Student: The target is the CBM20 domain of cyclomaltodextrin glucanotransferase from Bacillus sp.

Target sequence: ILTGDQVTVRFVINNASTTLGQNIYLTGNVAELGNWSTGSTAIGPAFNQVIHQYPTWYYDVSVPAGKELEFKFFKKNGSTITWEGGSNHKFTTPASGTATVTVNWQ

Starting minibinder: QILVRFLEKYAEPNPGNNYKLELEIDGKTKTAILAVDEDDDEPEVKIQAFLEGRPRPVSAFIPTADVKKYKDDPDAMFDLVRRKIDEAVRAQ

Predicted starting complex, target first:
Amino acid sequence: ILTGDQVTVRFVINNASTTLGQNIYLTGNVAELGNWSTGSTAIGPAFNQVIHQYPTWYYDVSVPAGKELEFKFFKKNGSTITWEGGSNHKFTTPASGTATVTVNWQ
Amino acid sequence: QILVRFLEKYAEPNPGNNYKLELEIDGKTKTAILAVDEDDDEPEVKIQAFLEGRPRPVSAFIPTADVKKYKDDPDAMFDLVRRKIDEAVRAQ
Repeated sequence: ILTGDQVTVRFVINNASTTLGQNIYLTGNVAELGNWSTGSTAIGPAFNQVIHQYPTWYYDVSVPAGKELEFKFFKKNGSTITWEGGSNHKFTTPASGTATVTVNWQ
Repeated sequence: QILVRFLEKYAEPNPGNNYKLELEIDGKTKTAILAVDEDDDEPEVKIQAFLEGRPRPVSAFIPTADVKKYKDDPDAMFDLVRRKIDEAVRAQ
């Protein structure tokens, strides 16, 4: 039932400071974002070098085109989870091509 | 941290769990940024590598048993990590 249409989205989160052992992950409302799992299907660990520099983190994900995504970032160290605050982020993916969505750690 | 001995020997420390090192990939030495997921409750350890000259990182998965087997042998771990990343590059 999945269409075949996927687009690459670069998810970027600013001001996401971590302590040693913590990494940044994201999850959201589609299978490609782990269906809100914080386990092994969540997206991450994100990168904080090269394209963006710590404390900005990023990760490219192939996700459904033309879809309203809801997503949220979390910090994880082993089994310890710390979600960003506030409401979920929303982003509607384009019909084709690529996109970048940039949010701040709430 | 099951990769600490390997990272201490071969990598420059960076903020968070991102590490910078040199890897031989496809016969060429490349600068790599590694992001390591050290959740050893999973059957595999996930290592993501942003390699010099590539637009996107690659993901390599290493059986947790192998990572634990070599956790105190940084040279063997380096060879294992390098090989798995090289395999992931070739699979693309």

Tutor: Every structure here, and every gain, loss or neutral effect, is computed rather than measured.

Student: Is the binder mutant Q48N/K71E harmful or helpful to the complex?

Tutor: Neither; it is predicted to be roughly neutral. On binder strand 4, Q48 rests against target F47. The shorter asparagine keeps that contact, touches target Y59 and hydrogen-bonds to the backbone of G44 and P45. Binder loop position 71 has no lasting contact either way. The extra bonds bring no clear gain, so the start remains the running best.

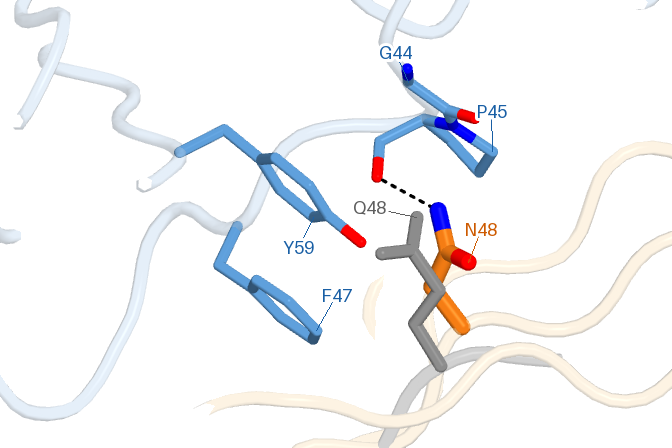
Q48N near target G44, P45, F47 and Y59, with the old side chain gray, the new one orange and target residues blue. Dashes in these pictures mark polar contacts in a single prediction; a bond that most other predictions lack is treated as absent in the text.

Student: How would you characterise the impact of I33L/R56Q on the bound state?

Tutor: It is predicted to be destabilised. Binder I33 on strand 3 only grazes target Q49, and loop residue R56 makes no stable contact. The mutant cannot be placed reliably, so contacts don't explain the loss.

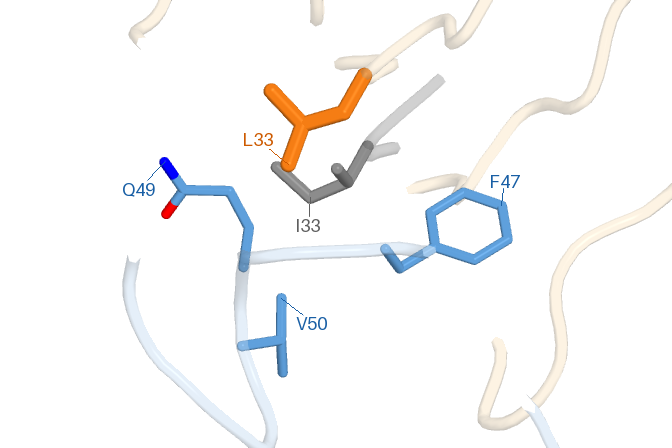
I33L beside target F47, Q49 and V50.

Student: What's the verdict on E8L/Q48N?

Tutor: Favourable: predicted binding improves greatly, making this the running best. On binder helix 1, a glutamate with no steady partner gives way to a leucine that meets target L20, a natural hydrophobic pairing. Binder N48 again bonds to the backbone of target G44 and P45. Its earlier neutral showing hints that E8L matters, but neither substitution appears alone.

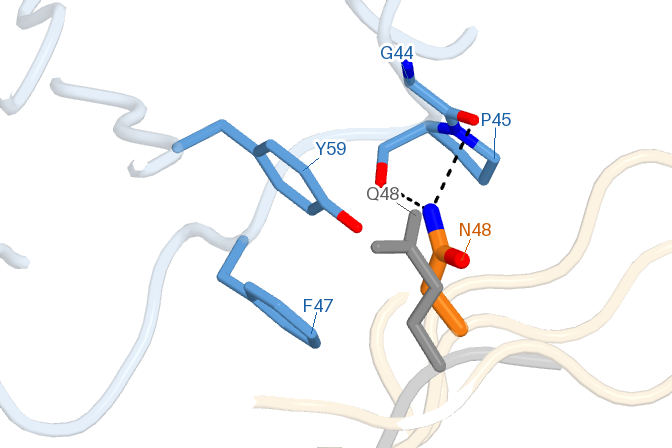
Q48N with target G44, P45, F47 and Y59.

Student: Does P15L/G16M/N17T/N48Y make this a better binder?

Tutor: No, a far worse one, by prediction. The new residues at binder 15 to 17 touch target residues including Y54 and W57, but the pose shifts. Tyrosine at binder 48 lies against target P45 and F47 without asparagine's backbone bonds, and binder N18 and V36 lose hydrogen bonds too. Added bulk probably cannot replace them.

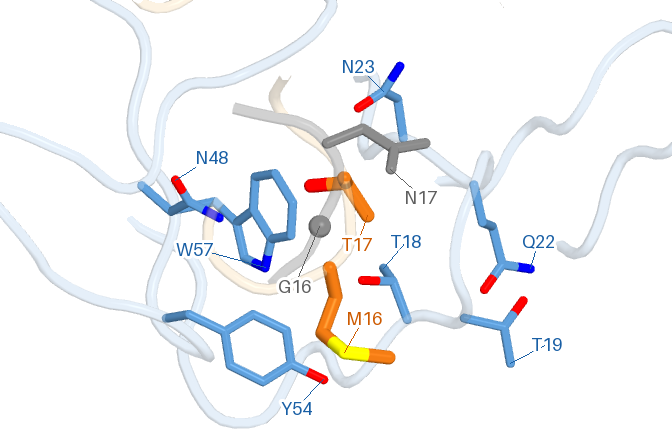
N17T and G16M near target T18, T19, Q22, N23, Y54 and W57.

Student: Does G16Q/N18Q/A35V/F50V harm or help?

Tutor: It is predicted to do great harm. Binder F50 on strand 4 covers target F47, V50 and I51, whereas valine reaches only F47. Binder Q16 bonds to target T18, Q18 bonds to the target backbone, and V35 keeps alanine's partners, but binder L8 leaves target L20. Lost hydrophobic coverage may contribute.

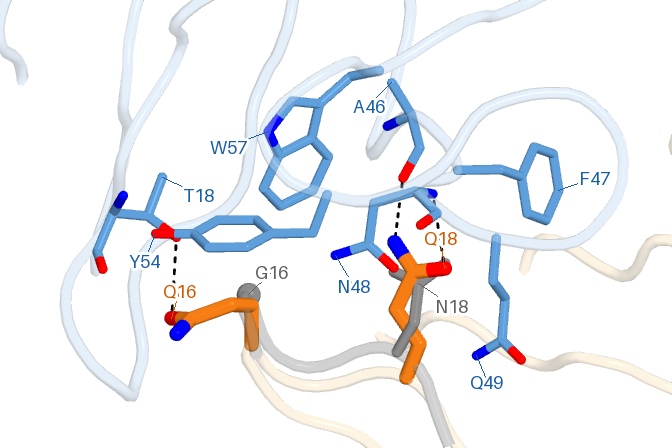
N18Q and G16Q near target T18, A46, F47, N48, Y54 and W57.

Student: How does Q1L/I33Y/D37I/F50D affect the bound state?

Tutor: Its modelled stability is about unaltered. Isoleucine at binder 37 on strand 3 gives up aspartate's salt bridge to target K76 and hydrogen bond to Y25. In a shifted pose, binder D50 bonds to target Y58 and the backbone of N48 and Q49, while binder Y33 adds target V50 and L1 stays unengaged. Gains and losses may cancel, and nothing is carried forward.

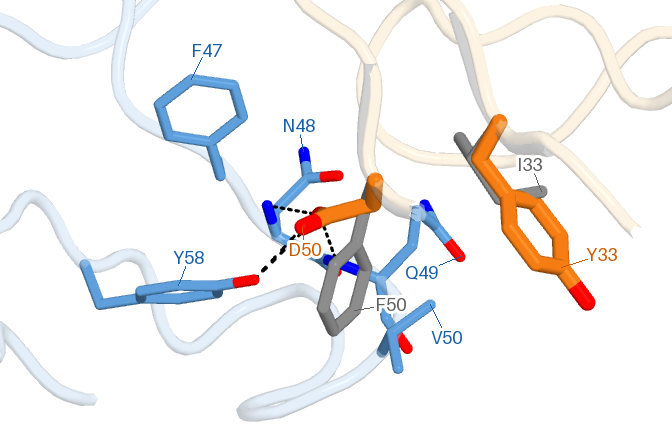
F50D and I33Y near target F47, N48, Q49, V50 and Y58, with the old binder laid onto the new pose.

Student: What's the verdict on L8W/N17S?

Tutor: Favourable: computed binding improves, and both join the running best. Tryptophan, like leucine, leans on target L20. On binder strand 2, N17 simply touches target G21, while serine hydrogen-bonds to the backbone of G21 and Q22. The broader ring, the small polar side chain or both could be responsible.

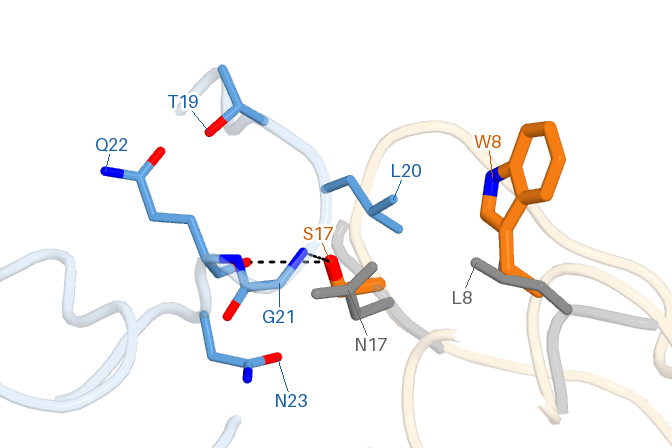
N17S and L8W along target T19 to N23.

Student: Does R5Y/S17H/F50K/R56L make it a better binder?

Tutor: Yes, slightly, in the predictions, and it becomes the running best. Binder K50 keeps phenylalanine's contacts with target F47 and I51, adds Y58 and forms a salt bridge with D60, though near the like-charged R10. Lysine's greasy stem and charged tip plausibly suit this mixed surface. Binder L56 reaches target D60 and V61, where arginine had no firm contact. Binder H17 touches target G21 without serine's bonds, Y5 stays unengaged, and W8 loses target L20.

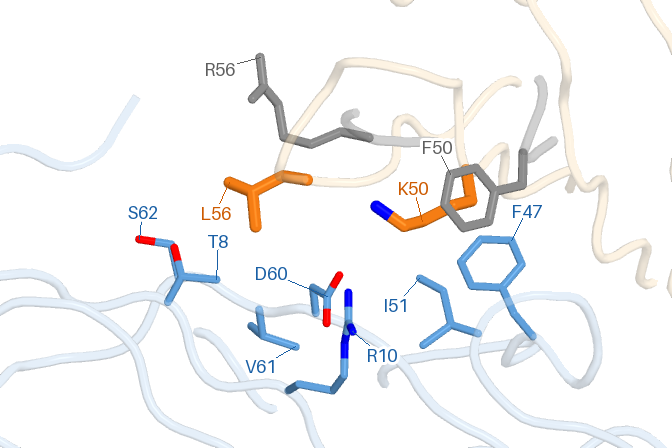
F50K and R56L near target R10, F47, I51, D60 and V61.

Student: Is H17N/L56K harmful or helpful?

Tutor: Neither; the estimate is roughly neutral, so the running best stands. Binder 17 moves from target G21 to Q49, and lysine drops leucine's contacts with target D60 and V61. The pose shifts, bringing binder V4 against target L20 and G21, which may compensate.

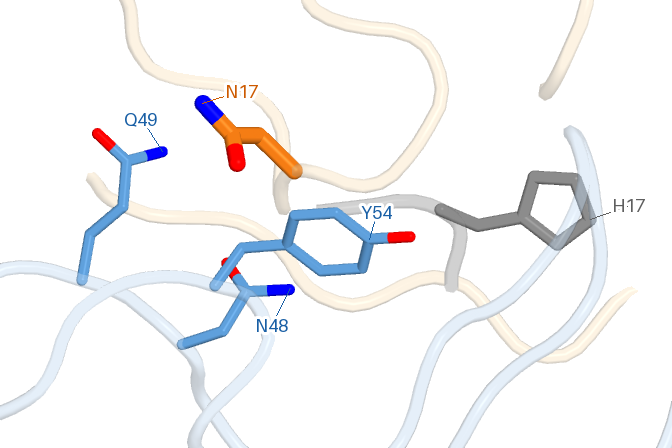
H17N near target N48, Q49 and Y54, with the old binder overlaid on the new pose.

Student: How would you characterise the impact of N14E/N18H/K46D/N48I?

Tutor: The bound state is predicted to be strongly destabilised. All four original binder residues bond to the target's backbone in the loop from G44 to N48. No trustworthy pose emerges for the mutant, so disruption of that network is only a likely explanation.

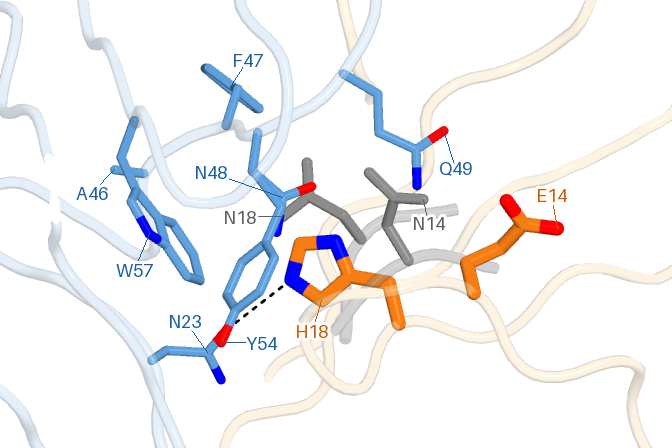
N18H and N14E near target A46, F47, N48 and Q49.

Student: And the verdict on G16S/I33L/D37M/N48M?

Tutor: Unfavourable, with much weaker predicted binding. Binder L33 keeps isoleucine's partners, and S16 adds a backbone bond to target N48. Both methionines still touch the target, but binder 37 loses its polar links to target Y25 and K76, and binder 48 its bonds to target G44, P45 and Y59. Nonpolar contact seems a poor replacement.

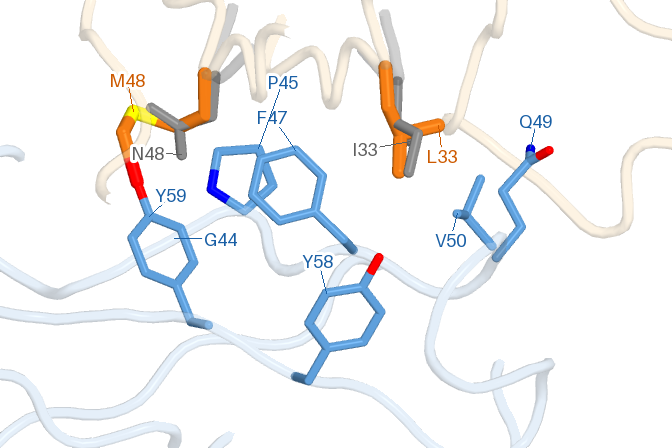
N48M and I33L near target G44, P45, F47, Q49, V50 and Y59.

Student: Does P15S/P57L give a better binder?

Tutor: No, it is expected to bind about the same, and isn't kept. On binder strand 1, serine loses proline's contact with target Y54, and its backbone bond moves from target N48 to Q49 as the pose shifts. In the binder loop, L57 retains target F47 and Y59 but not D60. Neither proline appears essential.

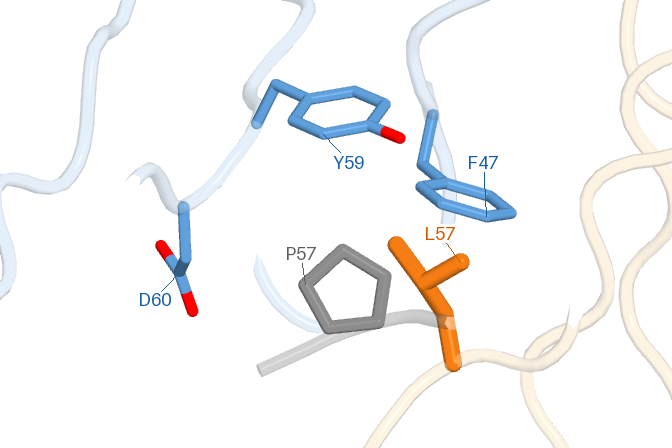
P57L beside target F47, Y59 and D60.

Student: Is Q1L/N14L harmful or helpful to the complex?

Tutor: Neither, by prediction, so the running best stays. Binder position 1 is unengaged either way. On strand 1, leucine still touches target Q49 but loses asparagine's bonds to target N48. New backbone bonds, from binder P15 to target Q49 and binder G16 to target N48, may make up for that.

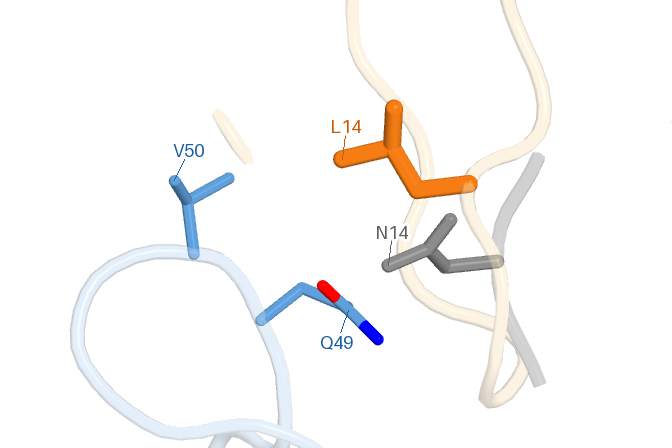
N14L near target Q49 and V50, with the old binder superimposed on the new pose.

Student: What does N18Q/K50V do to the bound state?

Tutor: It greatly destabilises the modelled complex. Binder Q18 still bonds to target A46 and N48, though no longer to the latter's backbone. Valine keeps only target F47, losing I51, Y58 and the D60 salt bridge. Both mutants containing binder Q18 and V50 fare badly, so their effects can't be separated.

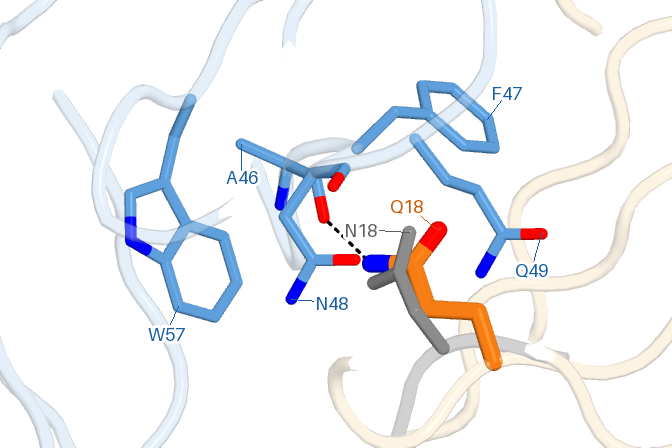
N18Q near target A46, F47, N48 and Q49.

Student: What's the verdict on H17N/V36H?

Tutor: Unfavourable, with weaker predicted binding. Binder 17 trades contact with target G21 for a hydrogen bond to N23, while binder 36 on strand 3 keeps its backbone bond to that same residue. These local contacts explain little, but binder E12 and N14 lose bonds to target Q49 and N48, which may matter.

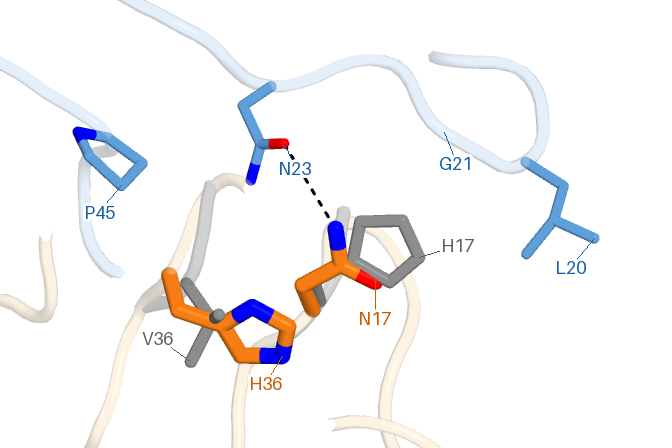
H17N and V36H near target L20, G21, N23 and P45.

Student: Which design is best overall?

Tutor: The one carrying R5Y/E8W/N17H/Q48N/F50K/R56L. It is predicted to bind far better than the start, with a confidently modelled interface.

Final sequence: QILVYFLWKYAEPNPGHNYKLELEIDGKTKTAILAVDEDDDEPEVKINAKLEGRPLPVSAFIPTADVKKYKDDPDAMFDLVRRKIDEAVRAQ

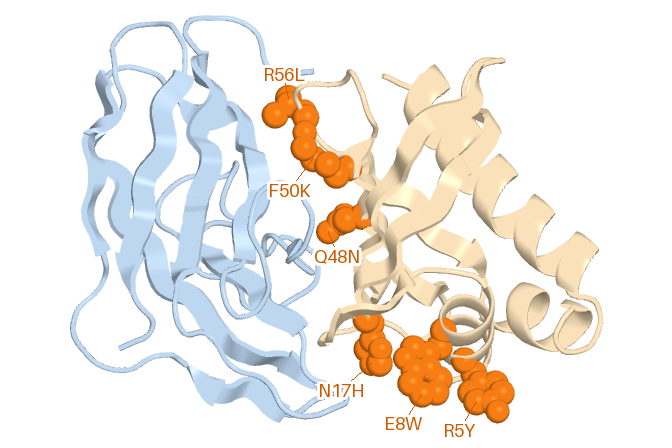
The whole final complex, with the target pale blue, the binder pale orange and side chains that differ from the start as orange spheres.

Student: So what does this target want from a binder?

Tutor: The predictions favour covering target F47, here with binder I33, A35 and P57 among others, while hydrogen-bonding to the surrounding loop backbone through binder K46 and short asparagines at 18 and 48. At binder 50, they favour a side chain that reaches beyond F47, such as lysine pairing with target D60. Binder D37 complements target Y25 and K76, although one neutral mutant does without it. Hydrophobic residues at binder 8 and 56 accompany gains, while 14, 15 and 57 tolerate the changes tried.

The predictions argue against tyrosine, isoleucine or methionine at binder 48, glutamine at 18 together with valine at 50, and removing several polar anchors at once. Since the substitutions come in groups, each preference remains an inference.